Q: The target is L8, with the sequence MKYIQTEQSVNIPENVTVAIKSRVVKVTGPRGTLTKNLKHIDVTFNKVTDRLIKVTVHNGDRKHVAALRTVKSLVDNMIIGVTKGFKYKMRYVYAHFPINVNVIEKDGASFIEIRNFLGDKKVRAVPVREGVSIEFSTAQKDEIVLSGNSVENVSQNAADLQQICRVRNKDIRKFLDGIYVSSKGVIDEEA
The starting minibinder is GERERQEERFNEIFEEMLFEEFNDQQVRKERRGEKGGQEQFKRDMRELYREYARRFEEFFRRWRQ

In silico complex, binder last:
């Protein structure tokens, strides 16, 4: 028997507007607008004031409490995204074959191109996801920076890079070459 | 066969756990102001790998029994 917490609160900063219609959440702030469709999650939104939203669930078993926390995190991250933005940094690890990473443009789309992974002549390419900007660090060698308003898009683009450098048919315990997350932060700390 | 598929699946779990822990470790180091250069980054990965490989070797041995 568990009726644990049935409610979570989301605080909205003054520079952010949150609009909710039929579990579609639209968050607008200084950096832009994010929209997320949450119709697949069984929660109720109540905008108590312009500065406070409460998210509730009527059947409070463990699965519903987890979903409630997930929704709160999603909306909180949307608010951070449109105010501060998200910035992930990744570093390349290699023993013998330096990993070469570039950004290319092809047919109006941007791709992150990876060459010389374990000396492989195959060229690996990861699409740059919507809203994600790519930079290469000047102060830190072998480091790529991914930034944007959507934590989902930034984090998935980072995961795409890490996954494309997987050595599936070999013992990973002997081959650690790859591209790995070294920093998860925000673009504008003062926002 | 089946044993090989189970071993491959365990290797995938090992990889996921190792990389998640490494990413978390590096983020914590950055927040504490302890993040090192590229050579320290590589050393950190090798050290964490050795710790996890020992633990996973034990799990693989027990699982195969």
């Amino acid at each position: 028997m568990k009726y644990i917490q049935t409610e979570q609160s989301v605080n909205i900063p003054e520079n952010v507007t949150v609009a909710i219609k039929s579990r579609v959440v639209k968050v607008t702030g200084p950096r832009g607008t994010l929209t997320k469709n949450l119709k697949h999650i069984d929660v109720t939104f109540n905008k108590v004031t312009d500065r406070l939203i409460k998210v509730t669930v009527h059947n409070g078993d463990r699965k519903h409490v987890a979903a409630l926390r997930t929704v709160k995190s999603l909306v909180d991250n949307m608010i951070i995204g449109v105010t501060k933005g998200f910035k992930y940094k990744m570093r390349y690890v290699y023993a013998h074959f330096p990993i070469n990473v570039n950004v290319i443009e092809k047919d109006g789309a941007s791709f992150i191109e990876i060459r010389n992974f374990l000396g492989d002549k195959k060229v690996r390419a990861v699409p740059v996801r919507e809203g994600v900007s790519i930079e290469f660090s000047t102060a830190q060698k072998d480091e790529i920076v991914l930034s944007g308003n959507s934590v989902e898009n930034v984090s998935q683009n980072a995961a795409d890079l890490q996954q494309i450098c997987r050595v599936r048919n070999k013992d990973i315990r002997k081959f650690l070459d790859g591209i790995y997350v070294s920093s998860k932060g925000v673009i504008d700390e003062e926002a | 066969g089946e044993r090989e598929r189970q071993e491959e699946r365990f290797n995938e779990i090992f990889e996921e756990m190792l990389f998640e822990e490494f990413n978390d470790q590096q983020v914590r180091k950055e927040r504490r102001g302890e993040k090192g250069g590229q050579e320290q980054f590589k050393r950190d990965m090798r050290e964490l790998y050795r710790e996890y490989a020992r633990r996973f070797e034990e799990f693989f041995r027990r699982w195969r029994q």

A: All structures and outcomes here are computed predictions rather than measurements.

Q: Binder Glu15 has no reliable contacts, since the starting design has no dependable pose. Classify glutamate 15 to isoleucine as affinity-enhancing, affinity-reducing or neutral.

A: Neutral, as predicted. The binder's placement stays uncertain, and the starting design remains the incumbent, the best design so far.

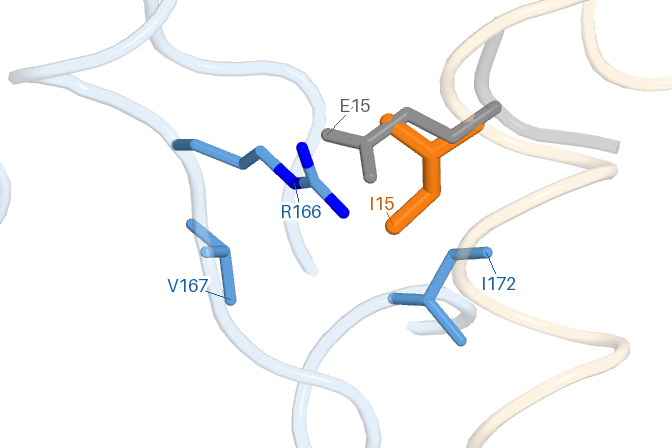
Glutamate 15 to isoleucine, with the old side chain gray, the new one orange, and target Arg166, Val167 and Ile172 blue. These views use one predicted model apiece and draw its polar contacts as dashes; the text follows the consensus of the predictions, so the two can differ.

Q: Would changing that same glutamate 15 to phenylalanine hurt how the binder sticks?

A: No, it is predicted to have no real effect. An aromatic ring does not settle the pose either, so the incumbent stays.

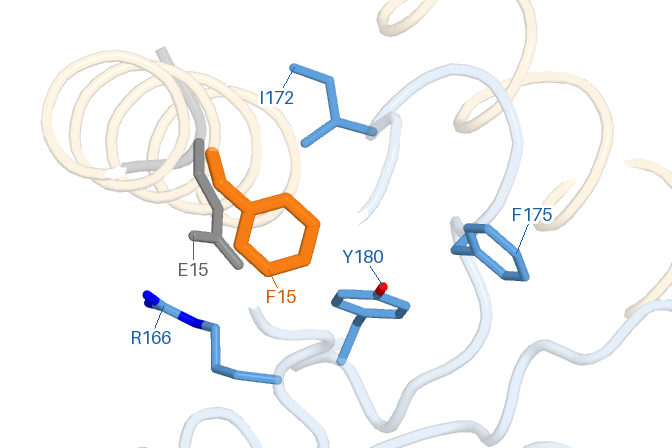
Glutamate 15 to phenylalanine, with target Arg166, Ile172, Phe175 and Tyr180.

Q: What is the expected outcome of glycine 36 to valine, in the binder's loop, with phenylalanine 60 to leucine, in its second helix? Neither has a defined partner.

A: Probably much improved binding, and this variant becomes the incumbent. The backbone of Val36 hydrogen-bonds to target Arg91, while Leu60 makes no consistent contact. Valine may restrain a flexible loop, but the two changes cannot be credited separately.

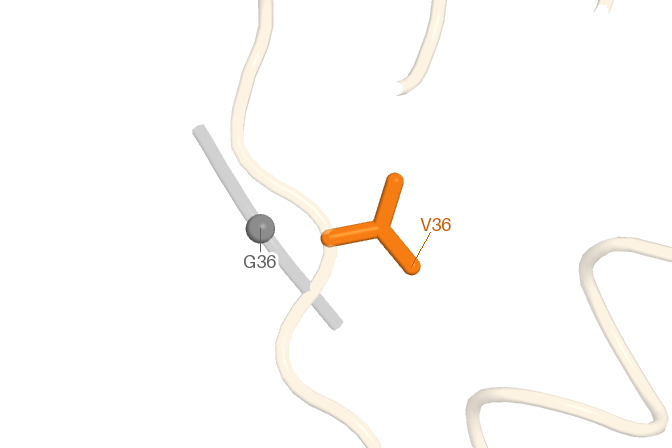
Glycine 36 to valine, with no target residue near enough to draw.

Q: Given that backbone bond to target Arg91, would valine 36 to leucine bind less well than the incumbent?

A: Yes, far less well in the prediction, so valine stays. The pose becomes uncertain again. Leucine has the same backbone groups, which suggests that valine's compact, beta-branched shape matters to the loop.

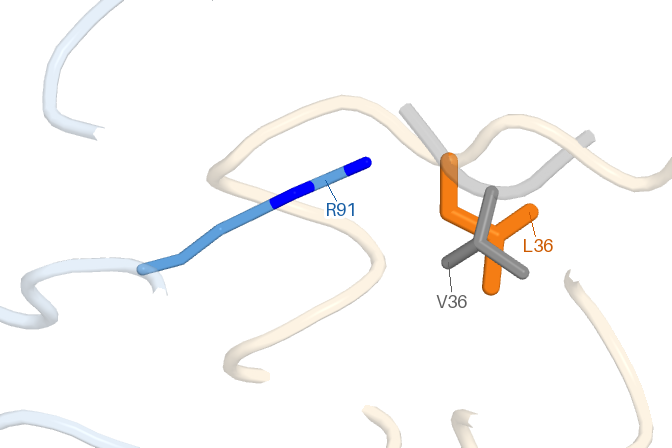
Valine 36 to leucine, with target Arg91.

Q: Glu30, in the binder's first helix, hydrogen-bonds to target Ser183 and rests against it. Is glutamate 30 to aspartate favourable or unfavourable?

A: Favourable for predicted binding, and it is carried forward. Asp30 makes the same contacts with a shorter side chain, so they do not explain the gain.

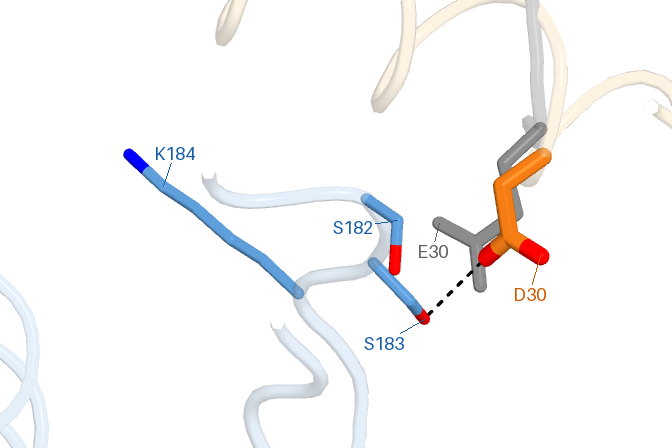
Glutamate 30 to aspartate, with target Ser182, Ser183 and Lys184.

Q: In the same helix, Glu15 lies against target Ile172. Binder Asn23 touches target Val181 and hydrogen-bonds to its backbone and to target Gln162. Classify glutamate 15 to isoleucine with asparagine 23 to tryptophan.

A: Predicted to be strongly affinity-reducing, so neither is kept. No reliable pose remains. Bulky tryptophan cannot reproduce the amide's hydrogen bonding, a plausible cause that this pair does not isolate.

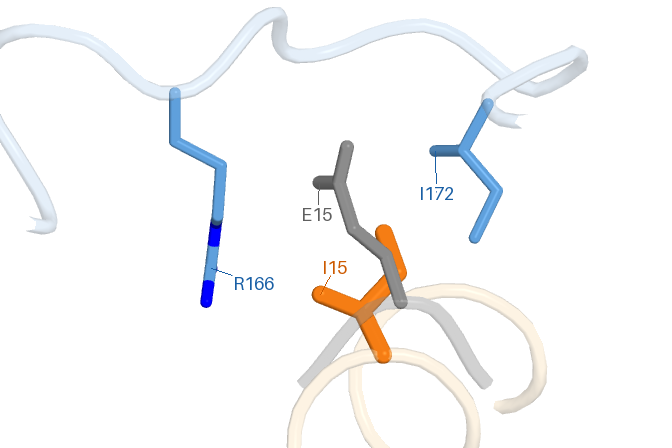
Glutamate 15 to isoleucine, with target Arg166 and Ile172.

Q: Phe41, in the binder's second helix, nestles against target Arg91, Val93, Tyr180 and Ser182. Would phenylalanine 41 to aspartate hurt?

A: Yes, it is predicted to hurt badly, and Phe41 stays. The binder sits differently, with Asp41 making no lasting contact. A small, charged group probably cannot replace a ring covering this patch of the target's strands.

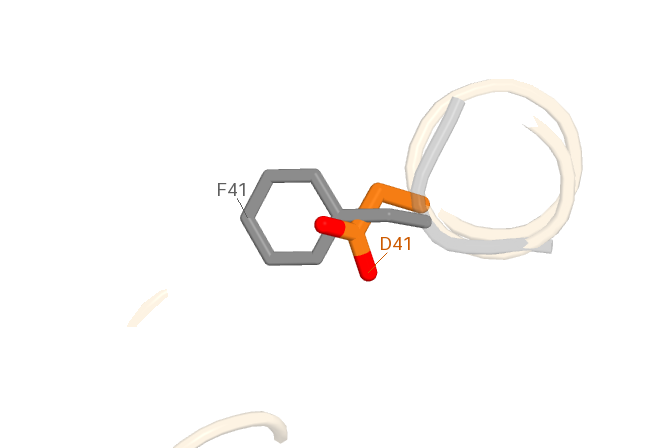
Phenylalanine 41 to aspartate, with the old binder laid onto the new pose and no target residue near enough to draw.

Q: In the binder's first helix, Phe19 leans on target Tyr180, and Gln26 grazes target Val181 and Ser182. What is expected from phenylalanine 19 to serine with glutamine 26 to asparagine?

A: Greatly diminished binding is expected, and both are dropped. The binder can no longer be placed with confidence. Losing hydrophobic cover over Tyr180 could explain this, though either change may contribute.

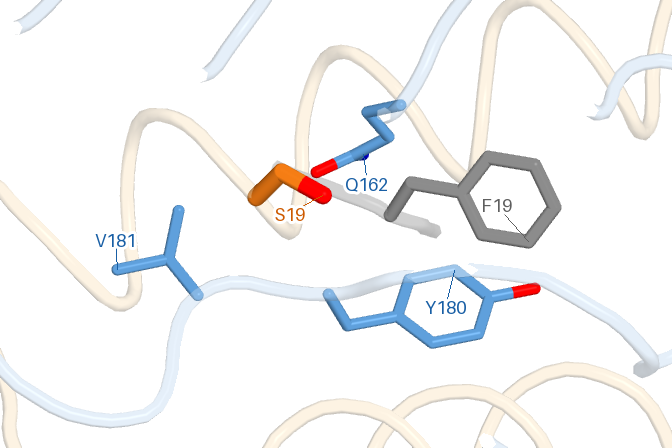
Phenylalanine 19 to serine, laid onto the earlier design's pose, with target Gln162, Tyr180 and Val181.

Q: Take Gln26 again, with its light contact, and Phe41, on the target's strands. Would glutamine 26 to serine with phenylalanine 41 to tryptophan bind less well than the incumbent?

A: Yes, much less well as modelled, so the incumbent stands. Ser26 brushes the same residues as before. Trp41 retains target Arg91, Val93 and Ser182 but loses Tyr180, and binder Glu15 comes off target Ile172. The larger ring may shift the binder, though serine cannot be ruled out.

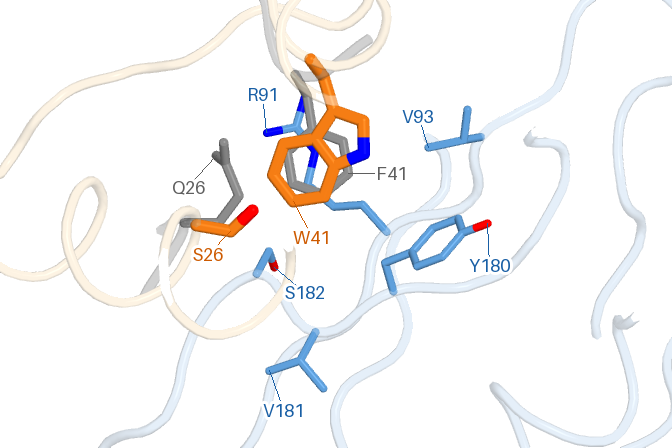
Phenylalanine 41 to tryptophan and glutamine 26 to serine, with target Arg91, Val93, Tyr180, Val181 and Ser182.

Q: State whether glutamate 15 to alanine, at the contact with target Ile172, is favourable or unfavourable.

A: Neither; the prediction looks neutral, and Glu15 stays. Alanine still touches Ile172, suggesting that the carboxylate adds little.

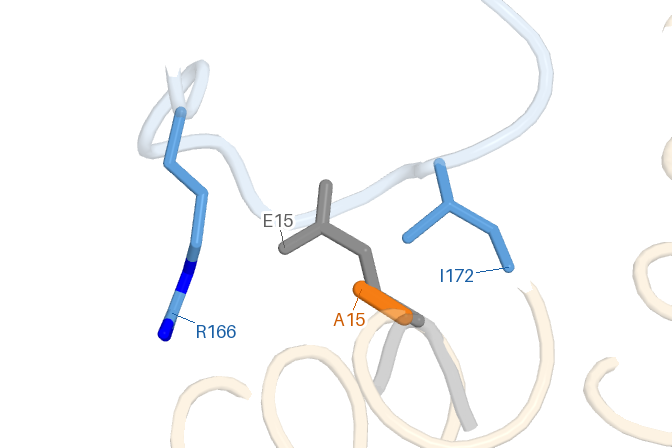
Glutamate 15 to alanine, with target Arg166 and Ile172.

Q: Binder Asn23 bonds to target Gln162 and Val181, and Lys42, in the binder's second helix, to the backbone of target Tyr94. Classify asparagine 23 to phenylalanine with lysine 42 to isoleucine.

A: Strongly affinity-reducing in the prediction, and not kept. Those hydrogen bonds give way to packing, Phe23 against target Tyr88 and Val181, and Ile42 against target Val93. Binder Val27 also leaves target Ser183, and binder Arg31 nears the like-charged target Lys184. Lost bonds and repulsion may both count.

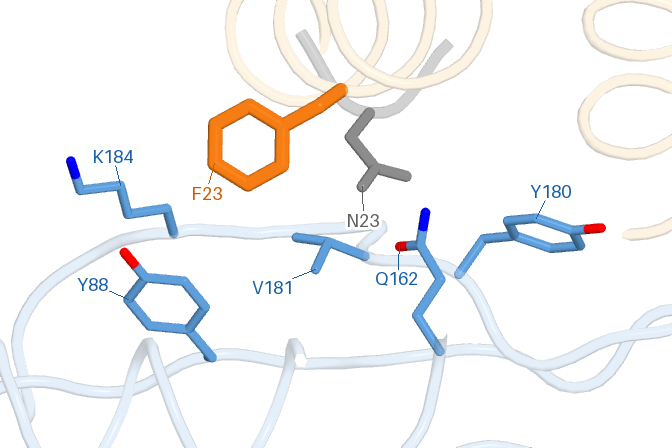
Asparagine 23 to phenylalanine, with target Tyr88, Gln162, Tyr180, Val181 and Lys184.

Q: Would lysine 42 to isoleucine alone, at that bond to target Tyr94, hurt?

A: No, no real effect is predicted, and the incumbent is unchanged. Ile42 trades the bond for contact with target Val93, apparently an even exchange. That points to replacing Asn23 as the main cost in the previous pair.

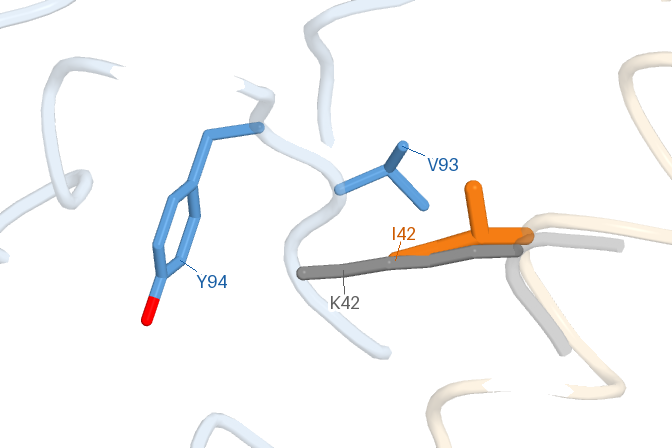
Lysine 42 to isoleucine, with target Val93 and Tyr94.

Q: Tyr49, in the binder's second helix, hydrogen-bonds to the backbone of target Ile172, Arg173 and Lys174, and presses on Ile172, Arg173 and Leu176. Binder Glu15 also touches Ile172. What is expected from glutamate 15 to isoleucine with tyrosine 49 to glutamine?

A: Improved binding is expected, making this the incumbent. Ile15 reaches target Lys170, Ile172 and Leu176, while Gln49 keeps the backbone bonds to Ile172 and Arg173. Target Leu176 now meets binder Phe19 instead of Met45, and binder Arg46 gains target Phe175. The slimmer glutamine may let this target loop pack against the hydrophobic isoleucine, but neither change is isolated here, and isoleucine alone does not help the starting design.

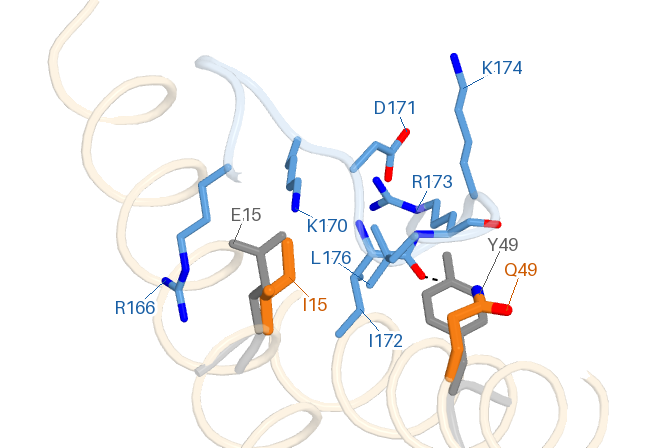
Tyrosine 49 to glutamine and glutamate 15 to isoleucine, with target residues including Lys170, Ile172, Arg173, Lys174 and Leu176.

Q: Binder Phe14, in the first helix, just brushes target Ile172, as binder Leu60 now does target Arg173. Would phenylalanine 14 to valine with leucine 60 to glutamate bind less well?

A: Yes, weaker binding is predicted, and neither is kept. Val14 still skims Ile172, while Glu60 has no stable partner. Binder Arg46 and Gln49 gain packing, but binder Asn11 loses its bond to the Ile172 backbone, and Ile15 loses target Lys170 and Leu176. The cost may therefore be indirect, through how the helices sit.

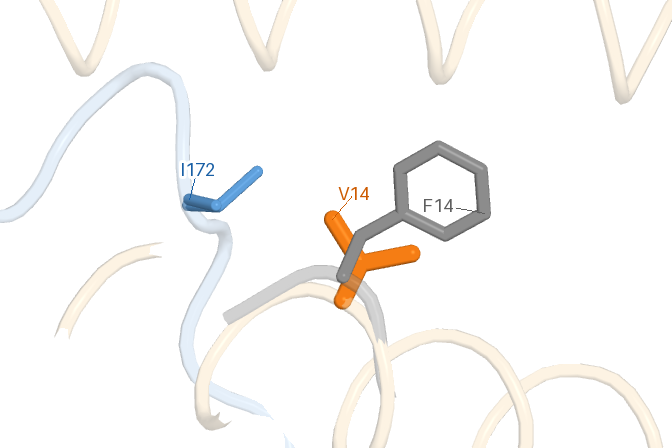
Phenylalanine 14 to valine, with target Ile172.

Q: Binder Asp30 still touches and hydrogen-bonds to target Ser183. Is reverting aspartate 30 to glutamate favourable or unfavourable?

A: Neither; it is computed to be neutral, so Asp30 stays. The Ser183 contacts persist, and binder Asn11 and Lys42 gain packing against target Ile172 and Val93, respectively. Aspartate's earlier advantage does not show in this background, and the contacts give no clear reason.

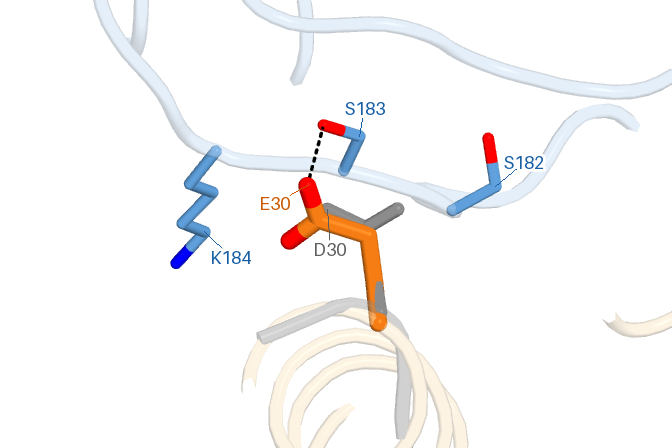
Aspartate 30 to glutamate, with target Ser182, Ser183 and Lys184.

Q: Binder Phe19 now contacts target Gln162, Arg166, Leu176 and Tyr180. Classify phenylalanine 19 to isoleucine.

A: Predicted to be affinity-enhancing, and it is carried forward. Ile19 keeps only Gln162 and Tyr180, while binder Asn11 gains packing against target Ile172. A smaller hydrophobic side chain may seat the helix better while still covering Tyr180, as serine probably cannot.

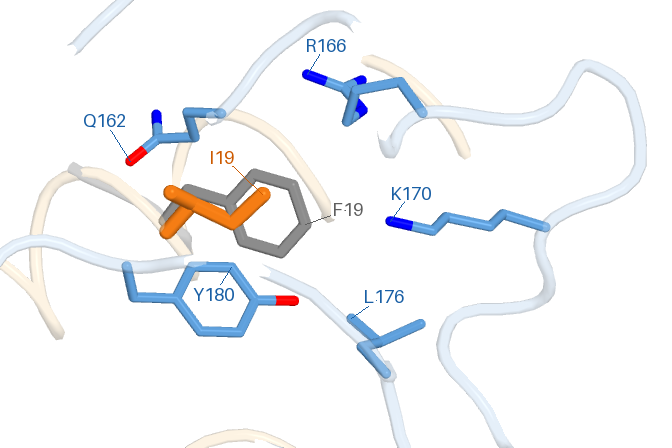
Phenylalanine 19 to isoleucine, with target Gln162, Arg166, Lys170, Leu176 and Tyr180.

Q: Which design is best overall?

A: The one carrying Ile15, Ile19, Asp30, Val36, Gln49 and Leu60. It has a confidently modelled interface and is predicted to bind far better than the start. Its sequence is GERERQEERFNEIFIEMLIEEFNDQQVRKDRRGEKVGQEQFKRDMRELQREYARRFEEFLRRWRQ

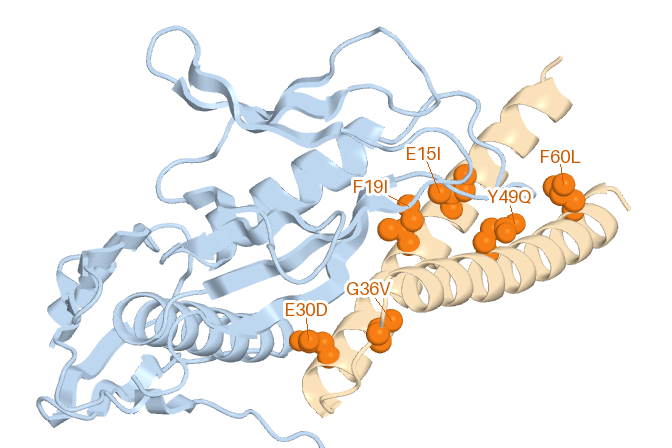
The final complex, with the target pale blue, the binder pale orange and the side chains that differ from the start as orange spheres.

Q: What does this target want from a binder?

A: The predictions favour hydrophobic cover for target Tyr180, from binder Ile19, Phe22 and Met45, with phenylalanine at 41 over target Arg91, Val93 and Ser182. They also favour amides that reach the target's backbone: Asn23 to Val181, Gln49 to Ile172 and Arg173, and Asn11 to Lys170 and Ile172.

The target loop around Ile172 takes packing from binder Ile15, Tyr52 and Phe56. Binder Glu16 and Glu57 form salt bridges with target Arg166 and Arg173, though no variant tests them. Valine is preferred at binder position 36, while 42 tolerates isoleucine and 30 can take either acid, depending on the background.

The predictions argue against leucine at 36, aspartate at 41 and an aromatic ring at 23. Serine at 19, tryptophan at 41, and valine at 14 with glutamate at 60 also look risky, on the evidence of paired changes only.